Scientist: The target is the transcription elongation factor GreA/GreB C-terminal domain-containing protein from Bacteria candidate phyla.

Target sequence: MKYKPNNKNGGNNMENKEIFMVEDDVNLIKKMTSDNGSVYGSNRKYFEQLIKEVSRATVIKKEQAPAGLVRINSKVEIIDEQSGEKTIFKLVLPQEASPDDDKVSVLAPIGTAVIGYRENDVIEWKVPLGIMRIRLNKVENP

Starting minibinder: DDDKEVRRLILEYLLIANPFNVPQNKKALKKLIAKAEKLMEKVKPGSEDYEVLKELYYKVKEDLEEVEREEREAQ

This is the structural model for those sequences.
Amino acid sequence: MKYKPNNKNGGNNMENKEIFMVEDDVNLIKKMTSDNGSVYGSNRKYFEQLIKEVSRATVIKKEQAPAGLVRINSKVEIIDEQSGEKTIFKLVLPQEASPDDDKVSVLAPIGTAVIGYRENDVIEWKVPLGIMRIRLNKVENP
Amino acid sequence: DDDKEVRRLILEYLLIANPFNVPQNKKALKKLIAKAEKLMEKVKPGSEDYEVLKELYYKVKEDLEEVEREEREAQ
């Protein structure tokens, strides 16, 4: 079973939609991947996916970041558009992840899928039950 | 109805798949396995929902074994 994000956003089938990342986040992710040069067993694909997203991102300065841009330490509310169910989490570095505290790793599939996108973007996954559509309903930055 | 519950478990997995913070991740994976087992008791065997649940269940168990293996190797 594969739960890869489709990277399509809003009412658009834009697989190559440009994402933006603040310079600080790019530097943190690169340092994290450099410090963990050895790949952790079955988790190697999570690092590869995140690096792919960072590599295609347009890097911007913090002062240029739009409101609602998903960044490390953003508080994000997502909505499953088919069920209406809301989920709130804080996007964090992997070492800070805590399911009981609603802190989601940037290496988790959801974390990698949302970083660099903006409030009101929609992310689609192809799952056995069809297409799961997740909307970035609210993004609060530190 | 069963589709909604299966969808929720898939999302829960996508939120918690993380190689770090082993004790908390292990706890979350075990909890998700238990939820999947309980839901599989309610869903008709052989249905599409059941097959999706079964795939999720084994994927989560595989992740738990990897976490437990890495924990042992770190000691």
């Amino acid at each position: 079973m594969k739960y890869k994000p489709n990277n399509k956003n809003g009412g658009n089938n834009m697989e190559n939609k440009e994402i933006f990342m603040v310079e600080d986040d790019v530097n943190l992710i690169k340092k994290m991947t450099s410090d963990n040069g050895s790949v952790y067993g079955s988790n190697r694909k999570y690092f590869e996916q995140l690096i792919k997203e960072v590599s295609r991102a347009t890097v911007i300065k913090k002062e240029q970041a739009p409101a609602g841009l998903v960044r490390i330490n953003s508080k994000v509310e997502i909505i499953d558009e088919q069920s209406g169910e809301k989920t709130i989490f804080k996007l964090v570095l992997p070492q800070e992840a805590s399911p009981d505290d609603d802190k989601v790793s940037v290496l988790a599939p959801i974390g990698t899928a949302v970083i660099g996108y903006r409030e009101n973007d929609v992310i689609e996954w192809k799952v056995p039950l069809g297409i799961m559509r997740i909307r970035l309903n609210k993004v609060e930055n530190p | 109805d069963d589709d909604k519950e299966v969808r929720r478990l898939i999302l829960e997995y996508l939120l918690i798949a993380n190689p770090f913070n082993v004790p908390q991740n292990k706890k979350a994976l075990k909890k998700l396995i238990a939820k999947a087992e309980k839901l599989m008791e309610k869903v008709k065997p052989g249905s599409e929902d059941y097959e999706v649940l079964k795939e999720l269940y084994y994927k989560v168990k595989e992740d738990l074994e990897e976490v437990e293996r890495e924990e042992r190797e770190a000691q």

Colleague: All structures and outcomes here are computed, not measured, so real binding may differ.

Scientist: What does Leu15Asp/Asn21Ser/Leu56Ala do to the binder? Leu15, in helix 1, rests on the target's Phe89, Val104 and Ile110. Loop residue Asn21 hydrogen-bonds to the target's Ala97 backbone, and Leu56, in helix 3, touches its Tyr3.

Colleague: It ranks far lower than the start, our reference, and has no reliable pose. Burying a charged aspartate among nonpolar residues is probably costly, though the other changes may contribute.

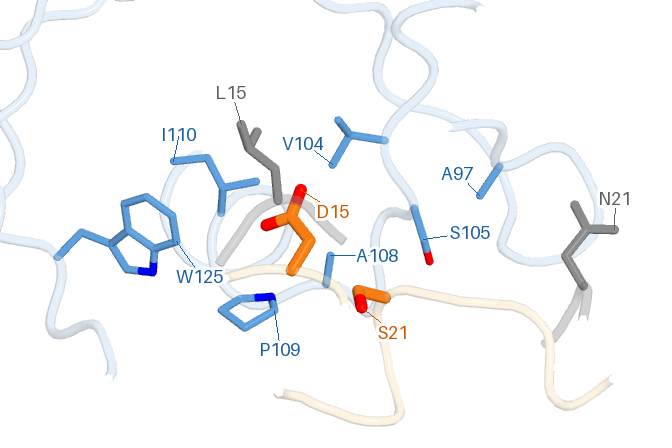
Leu15Asp/Asn21Ser near the target's Ala97, Val104 and Ile110, with old side chains gray, new ones orange and target residues blue. Here and below, any dashes link polar atoms that lie close in one sampled model; the discussion ignores those that don't recur across predictions.

Scientist: And Gln24His/Val52Asn/Glu55Thr? Gln24, in helix 2, hydrogen-bonds to the target's Ser98, while Val52 and Glu55, in helix 3, meet its Pro128, Leu129 and Met1.

Colleague: Predicted binding is weaker. His24 only grazes the target's Pro99, Asn52 brushes Leu129, and Thr55 settles on Leu129. The binder's Tyr13 and Leu56 also leave the target's Tyr3. The lost hydrogen bond and a polar amide beside leucine may both hurt.

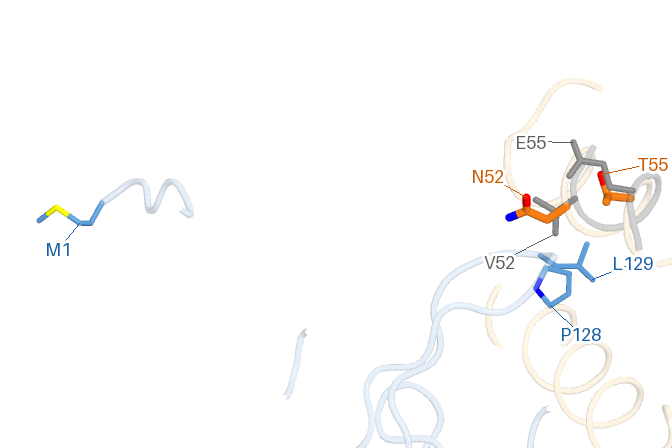
Val52Asn/Glu55Thr with the target's Met1, Pro128 and Leu129.

Scientist: What about Leu56Phe alone, where leucine lies against the target's Tyr3?

Colleague: Predicted affinity is essentially unchanged. Phe56 leaves Tyr3 and skims the target's Leu129, but the binder's Val52 now reaches Tyr3, which may compensate. The reference stays.

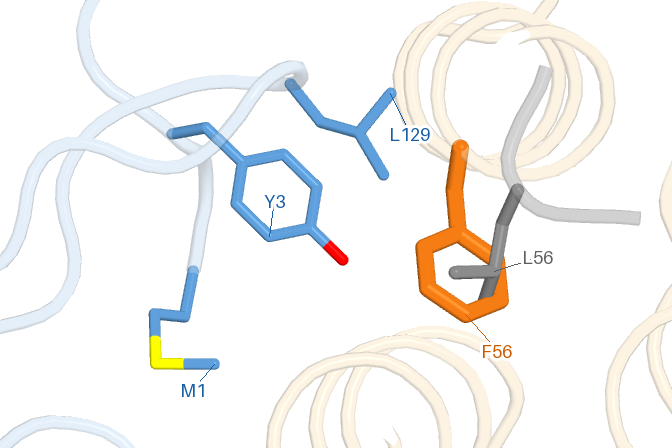
Leu56Phe with the target's Met1, Tyr3 and Leu129.

Scientist: How does Val52Met/Leu56Met fare? These sit on the target's Pro128 and Leu129, and on its Tyr3, respectively.

Colleague: This variant ranks lower. Met52 keeps Leu129, but Met56 finds no stable partner, and the binder's Tyr13 and Glu55 lose the target's Tyr3 and Met1. Flexible methionines may support this edge less well.

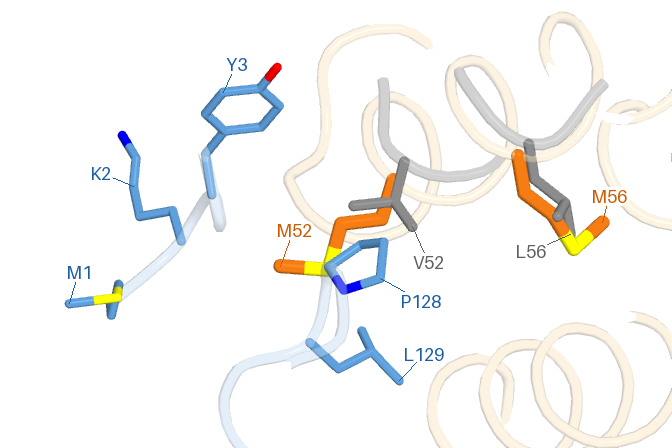
Val52Met/Leu56Met with the target's Tyr3, Pro128 and Leu129.

Scientist: Take Asn18Gly/Ala74Arg. Asn18, in the loop after helix 1, touches the target's Ser105, and Ala74, at the end of helix 3, has no lasting contact.

Colleague: Predicted affinity increases, and this becomes the reference. Gly18 lightly touches the target's Asn43 and Tyr46, and the binder's Pro19 gains Tyr46, although Asn21 loses its backbone hydrogen bond. Arg74 has no steady partner. Glycine may let the loop settle more snugly, but neither change is isolated.

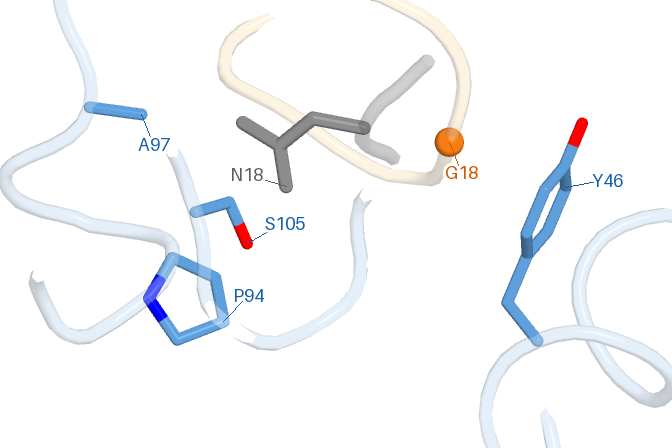
Asn18Gly with the target's Tyr46, Pro94, Ala97 and Ser105.

Scientist: What happens with Val6Tyr? In this reference, the helix 1 valine has no steady hold on the target.

Colleague: Predicted binding is stronger, so Tyr6 is carried forward. It lies against the target's Leu129, and the larger ring probably covers nonpolar surface that valine hardly reaches. The gain comes even though the binder's Lys31 loses a salt bridge to the target's Asp100.

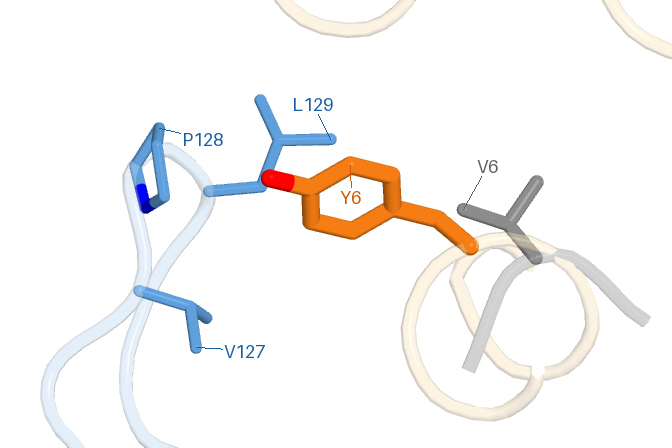
Val6Tyr with the target's Val127, Pro128 and Leu129.

Scientist: And Pro19Val/Phe20Glu in the loop? Pro19 nestles among the target's Asn43, Tyr46, Phe47 and Leu107, while Phe20 currently lacks a consistent contact.

Colleague: Predicted affinity is much lower. Val19 moves to the target's Ala97, and Glu20 meets its Pro94. The loop apparently loses its seat among the aromatic residues and brings a charge against nonpolar surface.

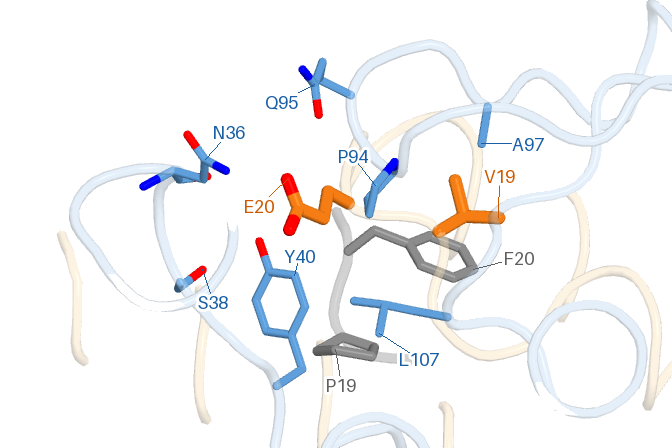
Pro19Val/Phe20Glu with the target's Tyr40, Pro94, Ala97 and Leu107.

Scientist: What about Leu15Ser/Glu48Arg/Val52Ala? Leu15 covers the target's Phe89, Val104 and Ile110, Glu48 in helix 3 has no regular partner, and Val52 touches the target's Pro128 and Leu129.

Colleague: It ranks higher and becomes the reference. Ser15 retains only Val104, Arg48 and Ala52 both meet Leu129, and the binder's Arg8 gains a salt bridge to the target's Glu85 while losing a hydrogen bond to Thr87. Arginine's long aliphatic stem may suit Leu129, but the credit can't be divided. Position 15 evidently tolerates a small neutral residue here.

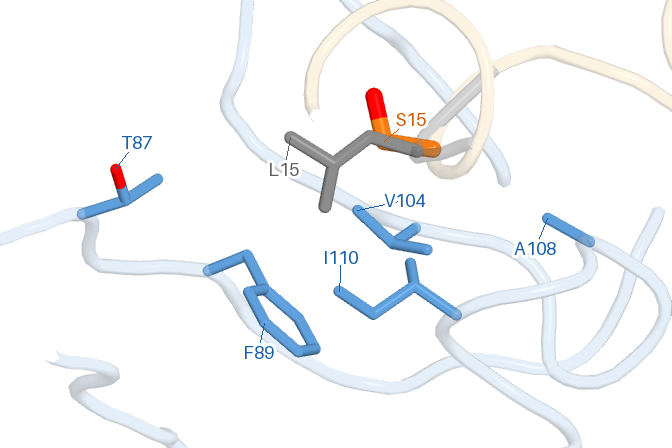
Leu15Ser with the target's Phe89, Val104 and Ile110.

Scientist: Consider Arg7His/Pro19Leu/Lys59Trp. Arg7, in helix 1, forms a salt bridge with the target's Asp80, hydrogen-bonds to Gln82 and leans on Met132. Pro19 sits by the target's Tyr46 and Phe47, and Lys59, in helix 3, touches its Met1 near the like-charged Lys45.

Colleague: Predicted affinity decreases, and the pose shifts. His7 has a hydrogen bond to Asp80 in place of the salt bridge, Leu19 moves to the target's Ala97 and Pro99, and Trp59 meets its Lys4, Pro5 and Pro128. Losing the charge pair and proline's fit plausibly outweighs the new packing.

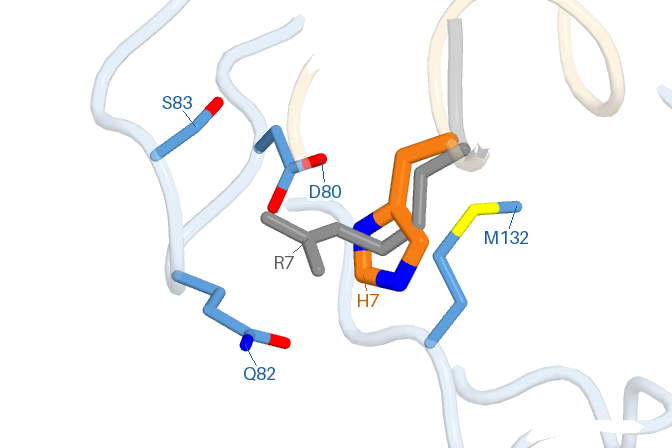
Arg7His with the target's Asp80, Gln82 and Met132.

Scientist: How about Asp3Glu/Phe20Glu? Asp3, early in helix 1, grazes the target's Leu129, and Phe20 now rests on its Pro94, Ala97 and Ser105.

Colleague: Here predicted binding is weaker. Glu3 has no stable contact, Glu20 merely brushes the target's Asn43, and the binder's Ile16 and Ala17 lose the target's Pro99 and Tyr46. Both variants with Glu20 rank lower, suggesting that a carboxylate suits this surface poorly.

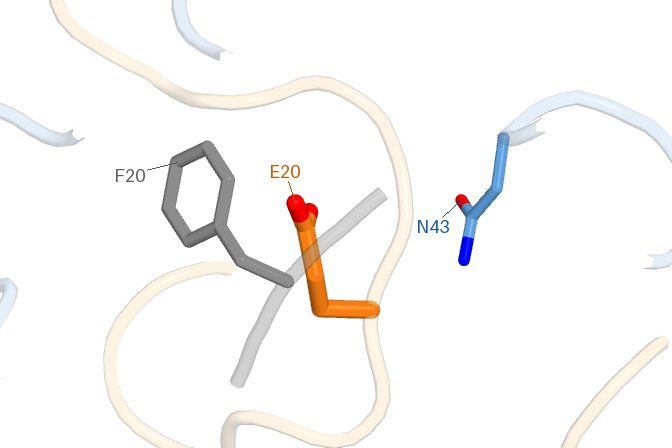
Phe20Glu near the target's Asn43, with the old binder laid onto the new pose.

Scientist: What does Asp49Leu do? This helix 3 aspartate only skims the target's Leu129.

Colleague: It ranks about level, so Asp49 stays. Leu49 does settle against Leu129, but the binder's Tyr6, Arg48 and Ala52 already surround that residue, perhaps leaving little to gain.

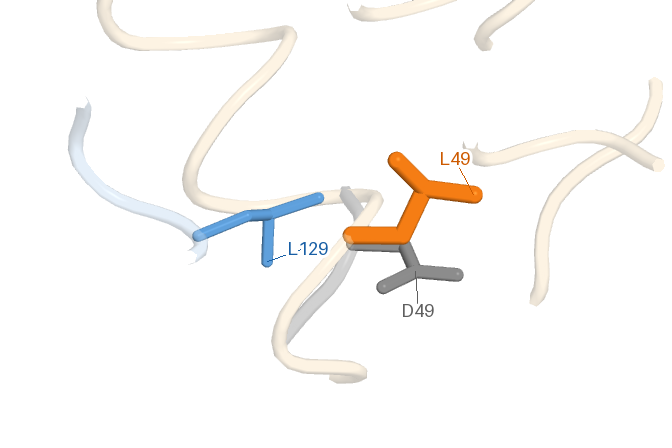
Asp49Leu with the target's Leu129.

Scientist: And Ile16Val/Ala17Met/Gly18Pro, where helix 1 enters the loop? Ile16 touches the target's Pro99, Ala17 its Tyr46 and Pro109, and Gly18 brushes its Asn43 and Tyr46.

Colleague: Predicted affinity decreases sharply. Val16 loses its contact, Met17 only grazes the target's Ala108, and Pro18 keeps glycine's light touches. The binder's Pro19 also comes off Tyr46 and Phe47. Added bulk and a restricted backbone probably distort a closely fitted turn.

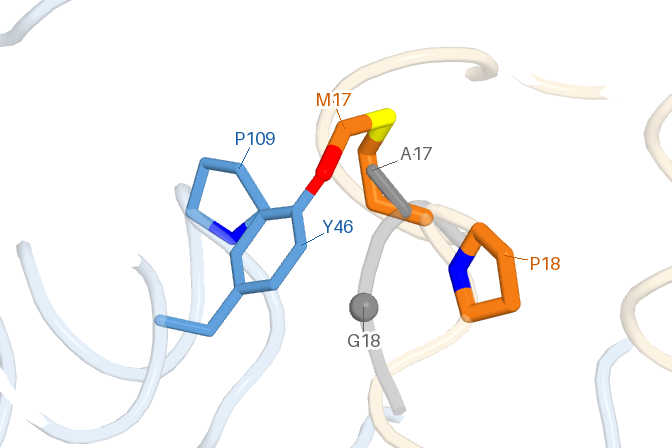
Ala17Met/Gly18Pro with the target's Tyr46 and Pro109.

Scientist: What of Pro19Val/Lys59Met? Pro19 fits against the target's Asn43, Tyr46, Phe47 and Leu107, and Lys59 lies on its Met1, close to Lys45.

Colleague: The variant ranks lower. Val19 keeps just a faint contact with Asn43, while Met59 meets the target's Lys2 and Tyr3. Any relief from charge repulsion seems too small to offset the loop's lost packing.

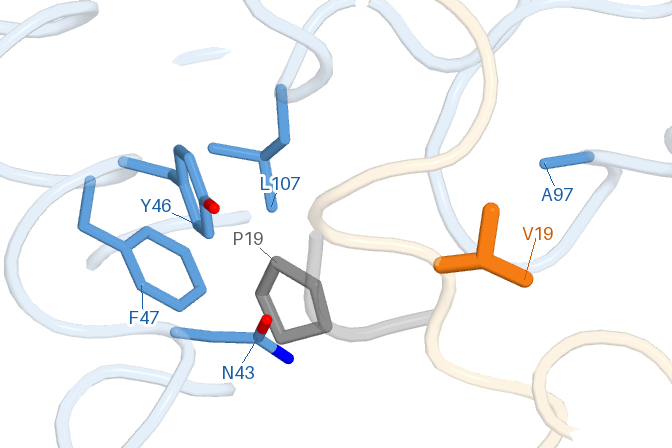
Pro19Val with the target's Asn43, Tyr46, Phe47 and Leu107.

Scientist: And Asp1Ser/Pro19Asn/Lys59Met? Pro19 and Lys59 start from those same contacts, and the terminal Asp1 lightly touches the target's Gln82 and Ser83.

Colleague: Predicted affinity is lower. Ser1 has no steady partner, Met59 again meets the target's Lys2 and Tyr3, and Asn19 only skims its Asn43, Pro94, Ala97 and Pro99. Valine, leucine and asparagine all miss Tyr46 and Phe47, suggesting that proline's ring shape matters, though it is never changed alone.

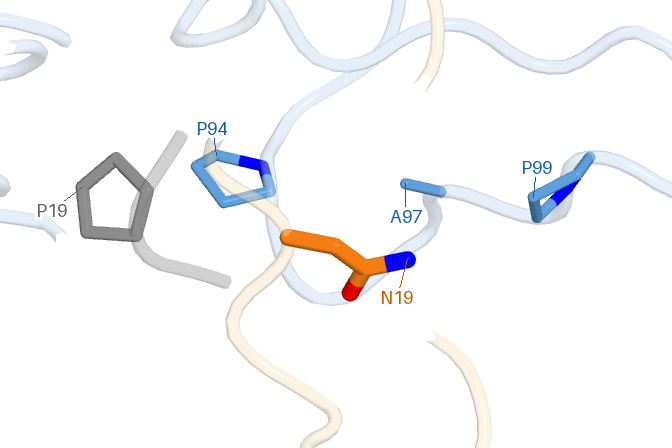
Pro19Asn near the target's Pro94, Ala97 and Pro99, with the old binder laid onto the new pose.

Scientist: What about Arg8Met? In helix 1, Arg8 forms a salt bridge with the target's Glu85.

Colleague: Predicted binding is much the same, and Arg8 remains. Met8 lies against Glu85 without the charge pair. That salt bridge may contribute little, or the packing may replace it.

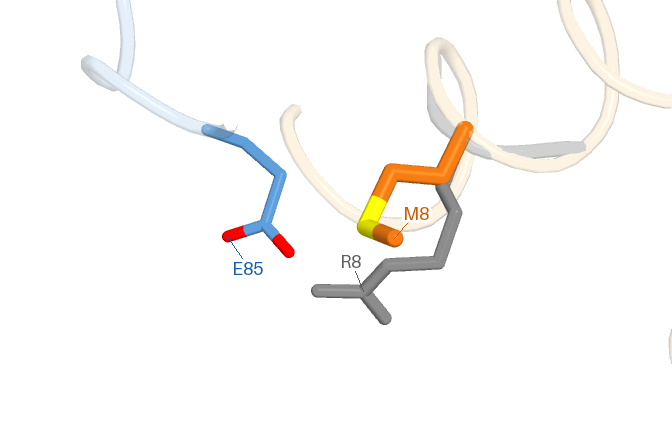
Arg8Met with the target's Glu85.

Scientist: How does Leu14Asn/Leu56Asp do? Leu14, in helix 1, touches the target's Tyr3, Pro109 and Trp125, with a backbone hydrogen bond to Ile110. Leu56 also meets Tyr3.

Colleague: Predicted binding is far weaker. Asn14 keeps Pro109, Trp125 and the backbone bond, and Asp56 moves to the target's Pro128, so both leave Tyr3. Polar groups in this nonpolar region probably give up water without adequate compensation.

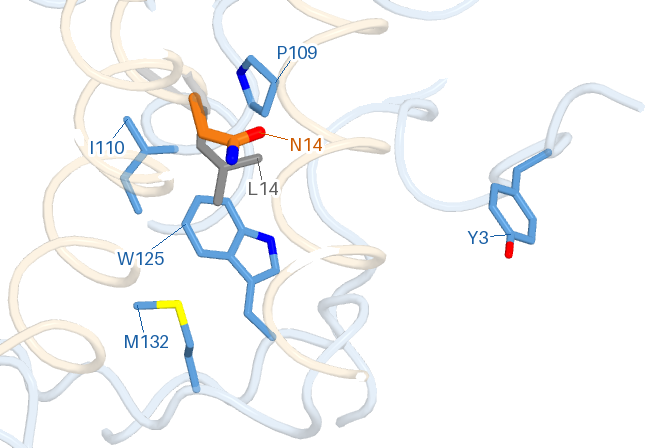
Leu14Asn with the target's Tyr3, Pro109, Ile110 and Trp125.

Scientist: And Arg8Asn/Tyr13Ala/Leu56Thr? Arg8 pairs with the target's Glu85, while Tyr13 in helix 1 and Leu56 both rest on its Tyr3.

Colleague: It ranks much lower, with no dependable pose to inspect. Since Arg8 can be replaced by methionine, shrinking both residues beside Tyr3 is the likelier cause, perhaps also by loosening the binder's own fold.

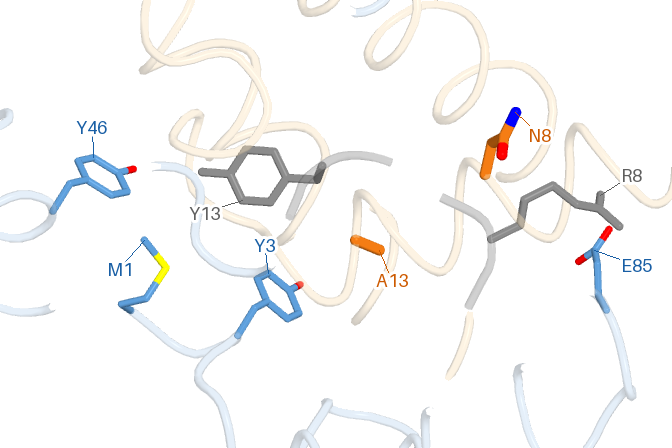
Arg8Asn/Tyr13Ala near the target's Tyr3 and Glu85, with the variant laid onto the earlier design's pose.

Scientist: What happens with Asp3Trp/Leu11Trp/Gln24Thr? Asp3 brushes the target's Leu129, Leu11 in helix 1 sits on its Ile78 and Ile110, and Gln24 touches its Ser98.

Colleague: Predicted affinity decreases. Trp3 rests on Leu129, Trp11 additionally reaches the target's Thr87, Phe89 and Ile134, and Thr24 shifts to its Pro99. However, the binder's Ile16, Ala17 and Pro19 lose the target's Pro99, Pro109 and Phe47, respectively. The bulky ring at position 11 may wedge the loop out of place.

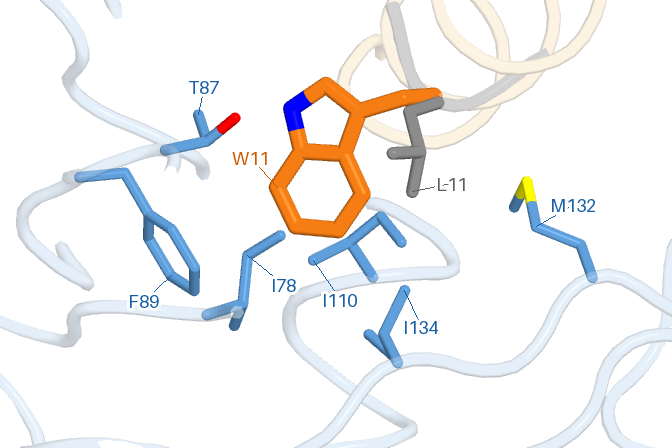
Leu11Trp with the target's Ile78, Phe89, Ile110 and Ile134.

Scientist: And Asp1Ala/Arg7Pro/Lys31Tyr? Asp1 grazes the target's Gln82 and Ser83, Arg7 engages its Asp80, Gln82 and Met132, and Lys31 in helix 2 pairs with its Asp100 in this reference.

Colleague: Predicted affinity is far lower. Ala1 and Tyr31 have no lasting contacts, and Pro7 touches only Ser83. Both salt bridges disappear, and proline probably disrupts helix 1 as well.

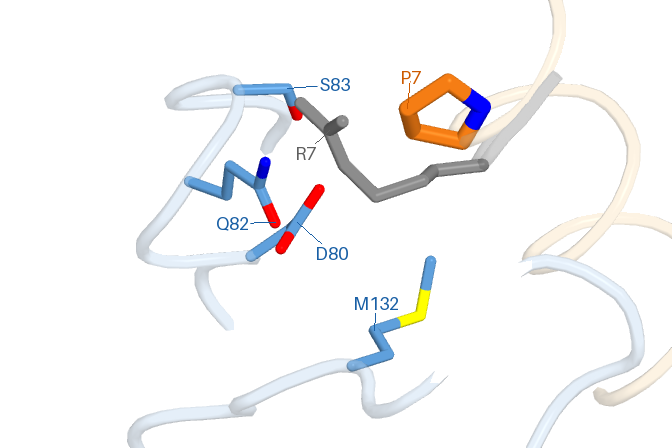
Arg7Pro with the target's Asp80, Gln82, Ser83 and Met132.

Scientist: Which design is best overall?

Colleague: The one carrying Val6Tyr/Leu15Ser/Asn18Gly/Glu48Arg/Val52Ala/Ala74Arg. It ranks far higher than the start, and its modelled interface is confident.

Final sequence: DDDKEYRRLILEYLSIAGPFNVPQNKKALKKLIAKAEKLMEKVKPGSRDYEALKELYYKVKEDLEEVEREERERQ

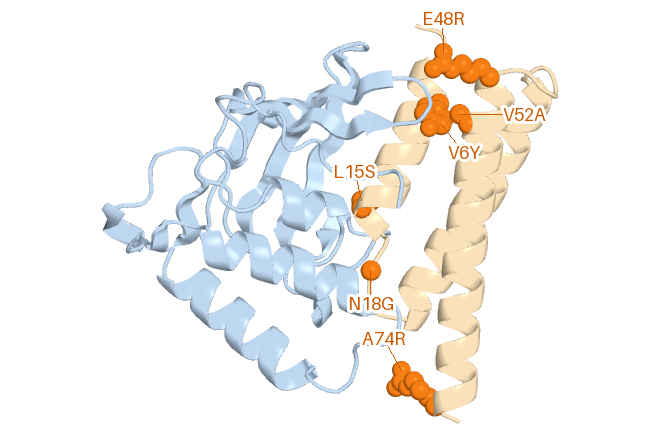
The whole final complex, with the target pale blue, the binder pale orange and side chains that differ from the start as orange spheres.

Scientist: So what does this target want from a binder?

Colleague: The predictions favor a largely nonpolar helix 1 face, with Leu11 on the target's Ile78 and Ile110, and Leu14 on its Pro109 and Trp125. The binder's Ile10, Tyr13, Leu14 and Leu56 gather around the target's Tyr3. At the edge, they favor Arg7 against the target's Asp80 and Gln82, and an aromatic Tyr6 by its Val127 and Leu129, the only gain traced to a single change.

The loop does best with small residues at 17 and 18, Pro19 against the target's Tyr46 and Phe47, and Phe20 by its Pro94. In helix 2, the binder's Lys27 and Lys31 complement the target's Asp100. Ser15, Arg48 and Ala52 are favored as a set, while positions 8 and 49 accept a hydrophobic replacement without gain.

Most other changes come in groups, so the warnings are inferences. Avoid acidic residues at 15, 20 and 56, a polar residue at 14, small residues at 13 and 56, proline inside helix 1, and bulk at 11 or 17 that could unseat the loop.